Mutations in a minibinder against a GNAT family acetyltransferase

The target is a GNAT family acetyltransferase from Bifidobacteriaceae, possibly a single domain of it.

Target sequence: MKNIEIKKLDYLEAKDNMNIILDLYLKAFPKELDRIDNVRERILDSLRYNNSALLLVATMNNRIIGVLYGIELLQDNWYAHQIKPFLSENYDWFNQSLELNELFVDTEFQHLGVGSALMKKVENLELYKTIILSTKKDDNAVALDFYNKLGYSLLTDNWKSYYGPIYCVLYKKF

Starting binder sequence: GKELLEEAKILVAIAEKEFGPYFDGEVRRELKKVRKRADKVSEDDEEAIDELFGMFNSVIDFAIFKEPELADELNKLKR

Co-folded model of the target and the binder:
């Protein structure tokens, strides 16, 4: 059985590997071509200017086969602003929380536990009191089951920005 | 209609041109998503055009949240 190695990338490493990362993104999400520029810009800008940005790659035989990207959940971030109506007032969501913005695995390697390994690596960093994320509600049973098996709880199943599909917001406290 | 879709594209362009230097990266990226969406919407799809205005207004609200001093000028762009 091949070992999966997980490495944190800095800005220059991300820049050098960005085309590979985006190719995997499109392989995992073939209908999301119009989001490529946004993903590139967000990852690179955050790694360049924001010490709280986290980019992990999973490799097998030096081949990148999985990617996890997130940033600290800050009150003035776009995501935080969008989901704020669902955040309960009795918990400090903006204290050491990670907003997980991207998690994708090469479709040829999806049954090897790569996504689980990436998520467990983040959790084992012990840097975060909370991880929060969103994923589509409909036609997305595999992803919802994945997060459920990792112990993520449902905050809401009814988040719709202004357009597009309805999202589930999921979280895990540590 | 064609007139409404063109108005949405014009408002996005004004926001990018007139206020882009004052926006942070998140605002600019979200506004770019609106522009790319506008390029794909059919002028005959009135629901999609309405959603496009909603997207734009949401980004403007976020821009105002980030830079409250721009509220008066940015609110003029909302529909």

All structures and binding effects described here are predictions from modelled interfaces, not measurements.

The first candidate carries F62L: a far worse predicted binder than the starting design, which remains the baseline. F62, on the binder's helix 3, rests against target N77, W78 and H81, whereas the leucine variant cannot be placed reliably on the target. Leucine is hydrophobic too, but probably lacks the broad, flat face that suits these rings.

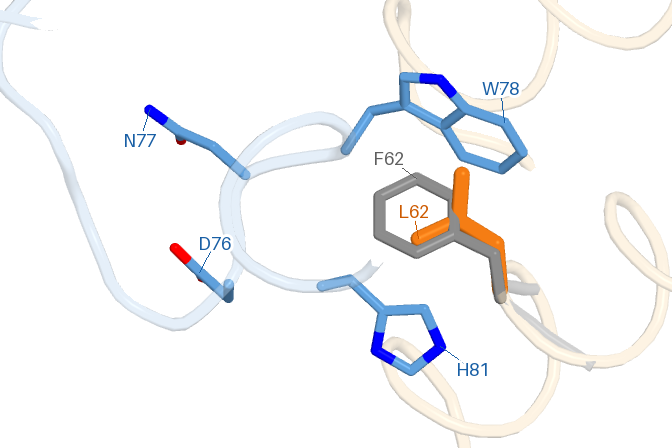
F62L laid onto the earlier design's pose beside target D76, N77, W78 and H81, with the old side chain gray, the new one orange and the target's residues blue. Here and below, any dashes link polar atoms that lie close in one sampled model; the text follows the consensus of the predictions, so the two can differ.

The complex bearing S58N is predicted to be tighter than the baseline. The helix 3 serine only grazes target W78 and Q82, while the longer asparagine hydrogen-bonds to Q82 and lies against Y162. That reach seems to outweigh losses elsewhere, including the salt bridge from binder K36 to target D37. S58N joins the baseline.

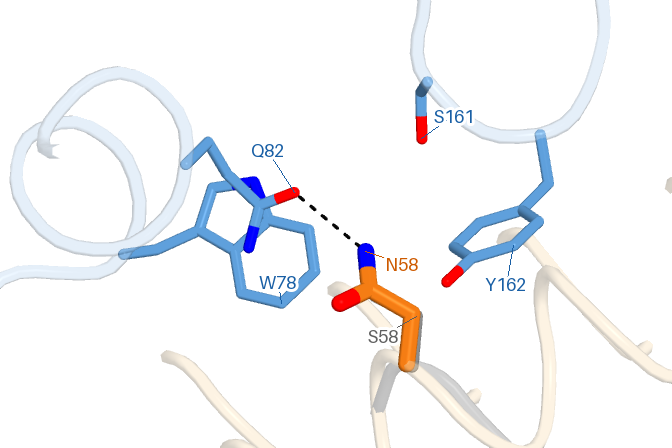
S58N with target W78, Q82, S161 and Y162.

The computed affinity of the E30F+K40R variant comes out far behind the baseline. On helix 2, binder E30 touches and hydrogen-bonds to target W78, and binder K40 pairs with target D34. The variant has no dependable binding mode. Arginine keeps the charge while phenylalanine cannot keep the hydrogen bond, which casts suspicion on E30F, but neither mutation is tested alone.

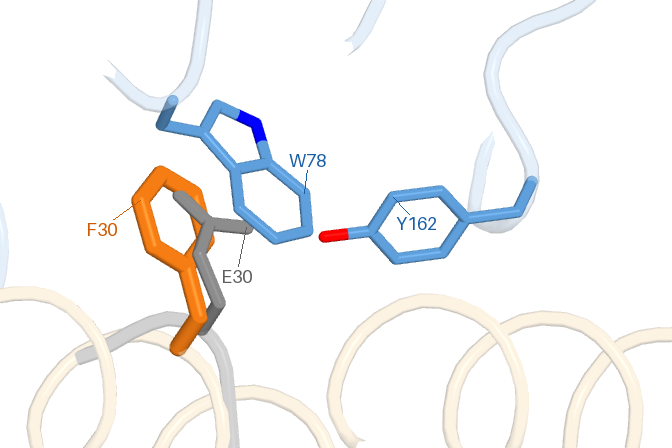
E30F with target W78 and Y162.

K40Q brings no appreciable change in predicted binding and is not kept. The binder's salt bridge to target D34 becomes a hydrogen bond, so a neutral polar group appears sufficient here.

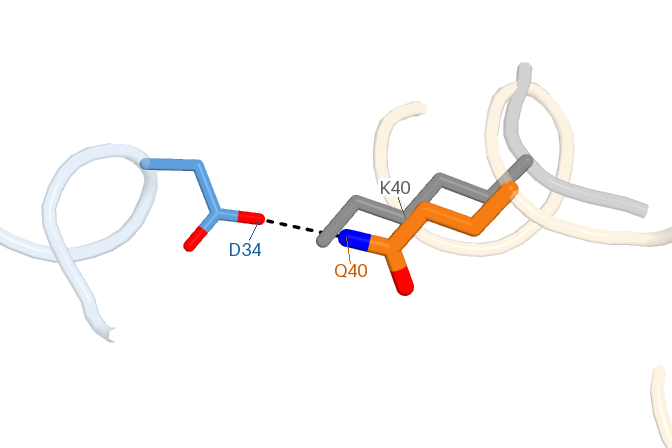
K40Q with target D34.

With N57F+F62W, the modelled complex is likely far looser than the baseline, and no convincing arrangement emerges. Binder N57, on helix 3, has no consistent target contact to lose, while F62 sits against target N77, W78 and H81. Tryptophan may be too bulky for that site, although N57F could also be responsible.

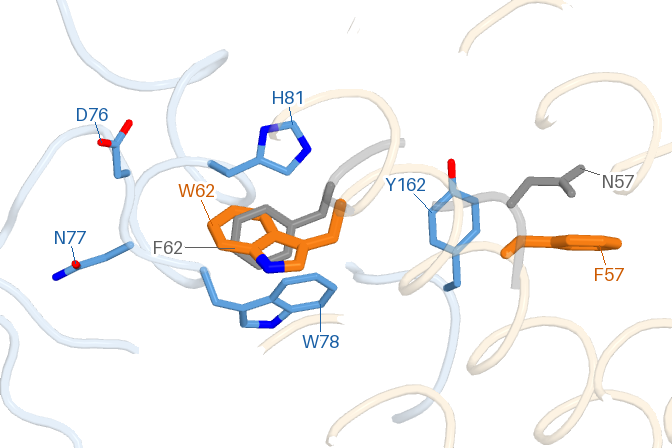
N57F+F62W with target D76, N77, W78, H81 and Y162.

The predicted affinity of the K32N variant comes out about even, and the baseline stands. This helix 2 position loses its salt bridge to target E41, and the asparagine merely brushes target N38. Binder R28 and R29 form salt bridges to E41 instead, which may compensate.

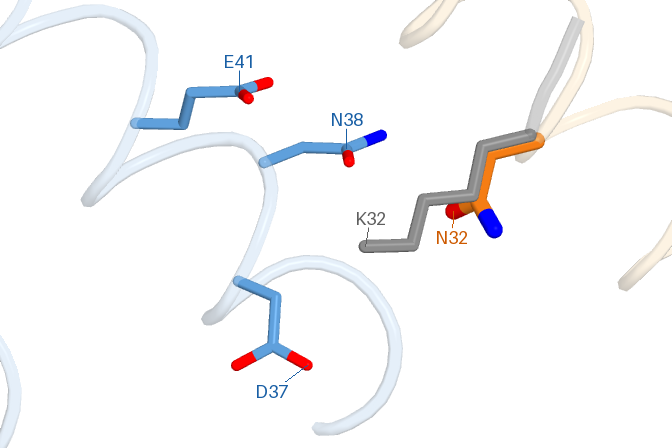
K32N with target D37, N38 and E41.

G54W+M55E gives a worse predicted binder. On helix 3, tryptophan meets target Y162, which glycine scarcely reaches, and glutamate retains methionine's contacts with target Y162 and Y163. Binder E51, however, loses touch with Y162. The tryptophan may crowd the site, or a carboxylate may suit the tyrosine rings less well than methionine does; the pair does not separate these explanations.

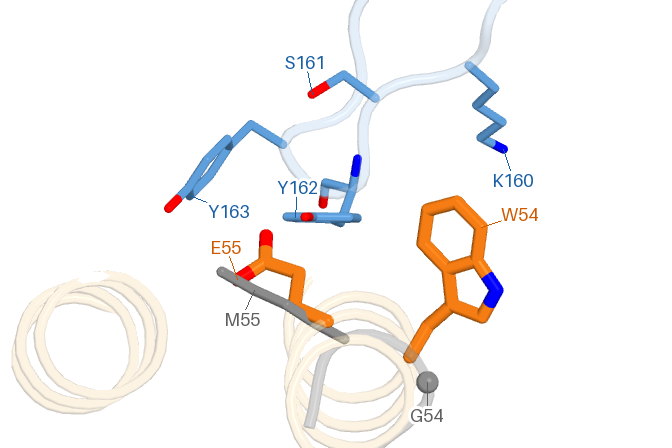
G54W+M55E with target K160, S161, Y162 and Y163.

The complex bearing F62R is expected to be far looser than the baseline, and the binder finds no trustworthy position. A flexible, charged side chain evidently cannot stand in for the phenyl ring against target N77, W78 and H81.

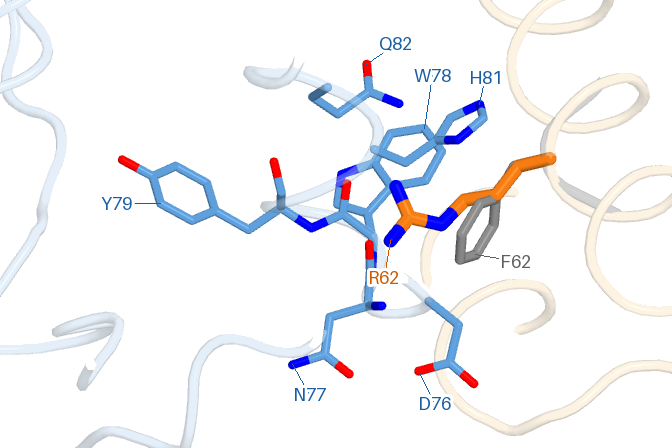
F62R laid onto the earlier design's pose beside target D76, N77, W78, Y79, H81 and Q82.

In predicted affinity, the K33E+S42D variant comes out far ahead. Binder K33, on helix 2, lies near the like charge of target R35. Glutamate removes that repulsion and hydrogen-bonds to target N38, though it sits near the acidic target D37. Binder K32 and K36 both gain salt bridges to D37, while binder E30 loses its hydrogen bond to target W78. Binder position 42, in a loop, makes no steady contact before or after. The charge reversal is thus the more plausible cause, but it is not isolated, and both mutations enter the baseline.

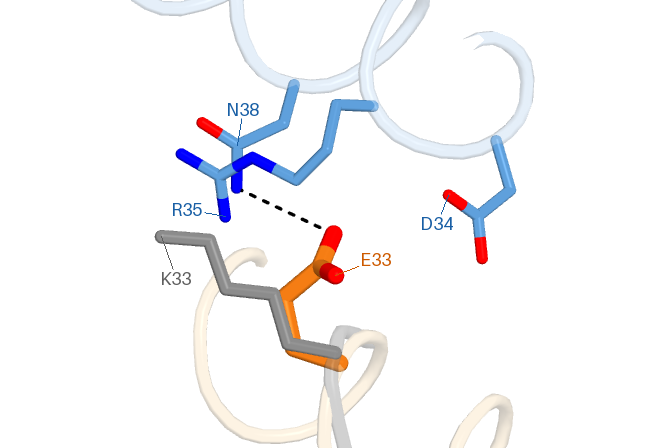
K33E with target D34, R35 and N38.

K32R+F65V gives a better predicted binder. Arginine preserves the lysine's salt bridges to target D37 and E41. On helix 3, the smaller valine keeps phenylalanine's contact with target D76 but gives up Q75 and H81. Binder N58 now hydrogen-bonds to H81, including through backbone, and binder K66 gains a salt bridge to D76. Removing the ring may let the helix settle closer, although the credit cannot be divided. Both mutations are carried forward.

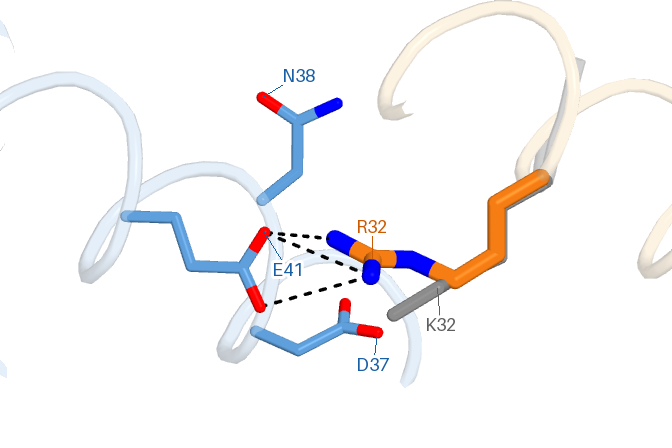
K32R with target D37, N38 and E41.

With E33Q, the modelled complex is likely far looser. In the current baseline, binder E33 forms a salt bridge with target R35. Glutamine, similar in size but neutral, contacts and hydrogen-bonds to target N38 instead, and binder R32 loses its salt bridge to target D37. This single mutation suggests that the negative charge at position 33 is valuable despite the nearby D37.

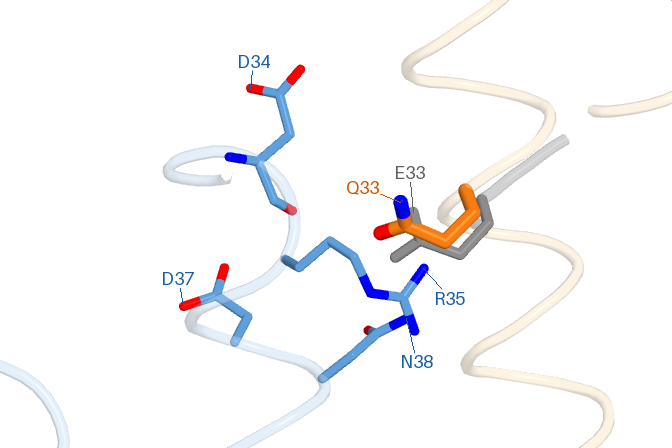
E33Q with target D34, R35, D37 and N38.

The computed affinity of the F62A variant falls far behind the baseline. Alanine still touches target W78 and H81 but no longer reaches N77. The binder also loses the backbone hydrogen bond between its N58 and target H81, the salt bridge from its K66 to target D76, and the contact of its E51 with target Y162. The phenyl ring therefore seems to help seat the whole of helix 3.

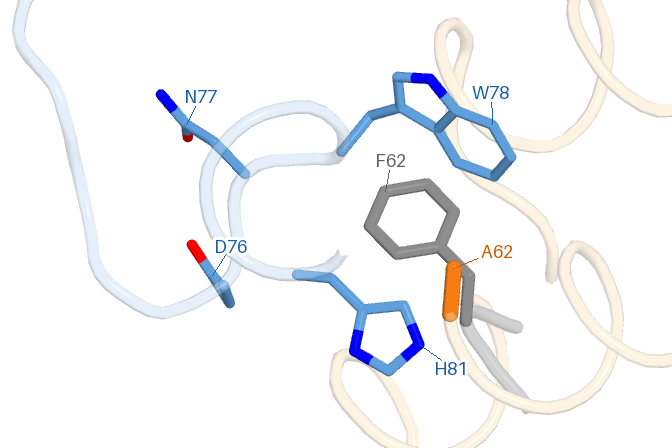
F62A with target D76, N77, W78 and H81.

R32Y+K66Y yields a far worse predicted binder, with no credible placement on the target. Binder R32 pairs with target D37 and E41, while K66, on helix 3, binds target D76 through a salt bridge and a hydrogen bond to its backbone. Tyrosine offers these acids no positive charge. The earlier tolerance of K32N hints that bulk or the loss of K66 matters more, but that candidate had a different baseline.

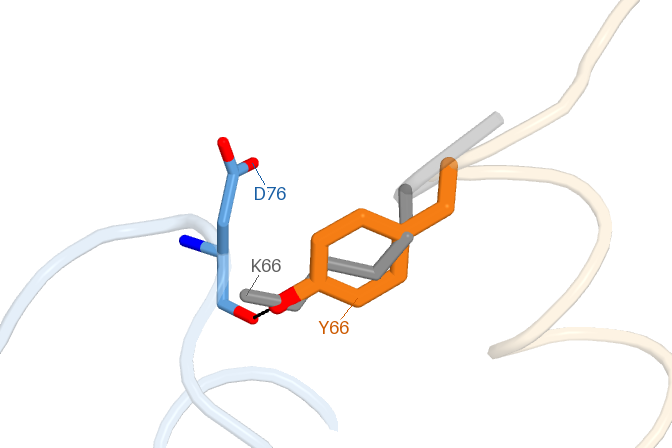
K66Y with target D76.

The complex bearing R37Q+N58A is predicted to be looser than the baseline. On helix 2, the binder's glutamine touches target Y163 as the arginine does. Alanine stays against target Y162 but loses asparagine's hydrogen bonding to target H81, and binder V65 leaves target D76. A new salt bridge from binder E51 to target K160 apparently does not make up the difference.

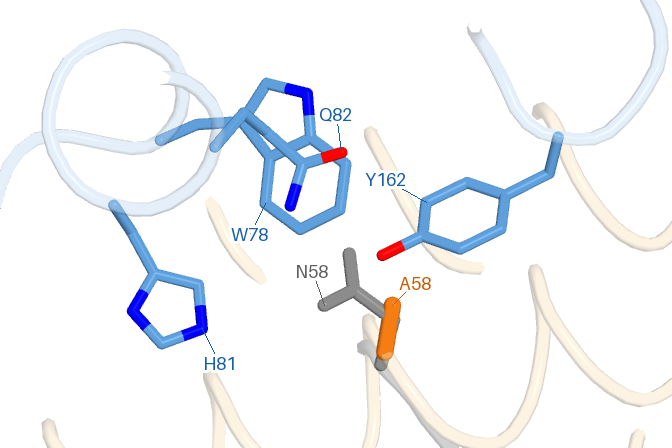
N58A with target W78, H81, Q82 and Y162.

The expected affinity of the R37Q+N58V variant comes out behind the baseline. Valine lies against target W78 as well as Y162, and binder E51 again pairs with target K160, but the hydrogen bonding to target H81 is still absent. Extra hydrophobic contact seems a poor substitute for the amide, although R37Q, present in both candidates, may share the blame.

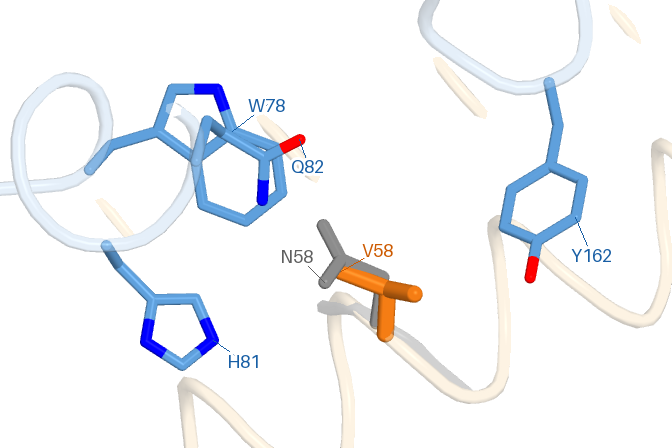
N58V with target W78, H81, Q82 and Y162.

K36M gives a worse predicted binder. The helix 2 lysine hydrogen-bonds to the backbone of target D34 and forms a salt bridge with target D37, whereas methionine only leans against D34. The backbone hydrogen bond between binder N58 and target H81 also disappears, as does the contact of binder V65 with target D76. This acidic patch appears to need the amine as well as a long side chain.

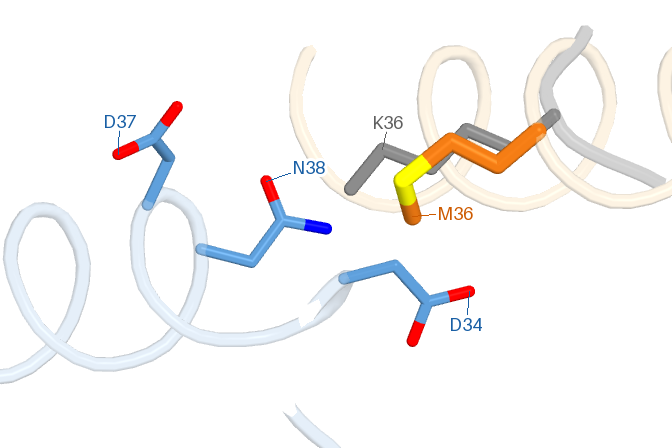
K36M with target D34, D37 and N38.

The best design overall carries K32R+K33E+S42D+S58N+F65V. It is predicted to bind far better than the starting design, and its interface is modelled with confidence.

Final binder sequence: GKELLEEAKILVAIAEKEFGPYFDGEVRRELREVRKRADKVDEDDEEAIDELFGMFNNVIDFAIVKEPELADELNKLKR

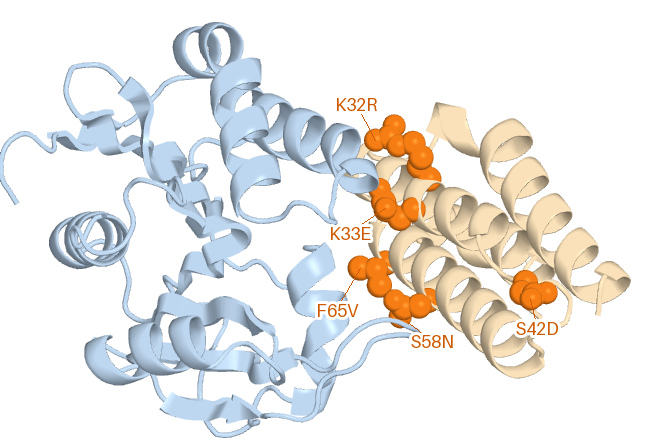
The whole final complex, with the target pale blue, the binder pale orange and the side chains that differ from the start as orange spheres.

The predictions favor a binder whose helix 2 matches the target's charges. Position 33 calls for an acid facing target R35, and position 36 for a lysine facing target D34 and D37. Arginine at 32 suits target D37 and E41, although this position tolerates asparagine in an earlier baseline, as position 40 tolerates glutamine. Binder R29, paired with target D45, and binder E26 and E30, beside target W78, remain throughout, but none is tested alone.

On helix 3, the predictions favor phenylalanine at 62 against target N77, W78 and H81, and asparagine at 58, which can hydrogen-bond to target H81 or Q82. With less certainty, they favor methionine at 55 against target Y162 and Y163, and valine at 65 and lysine at 66 beside target D76. The clearest things to avoid are replacing F62 and removing the charge of E33 or K36. Nonpolar residues at 58 and new aromatic rings at 30, 32, 54, 57 or 66 also warrant caution, though each is seen only alongside another mutation.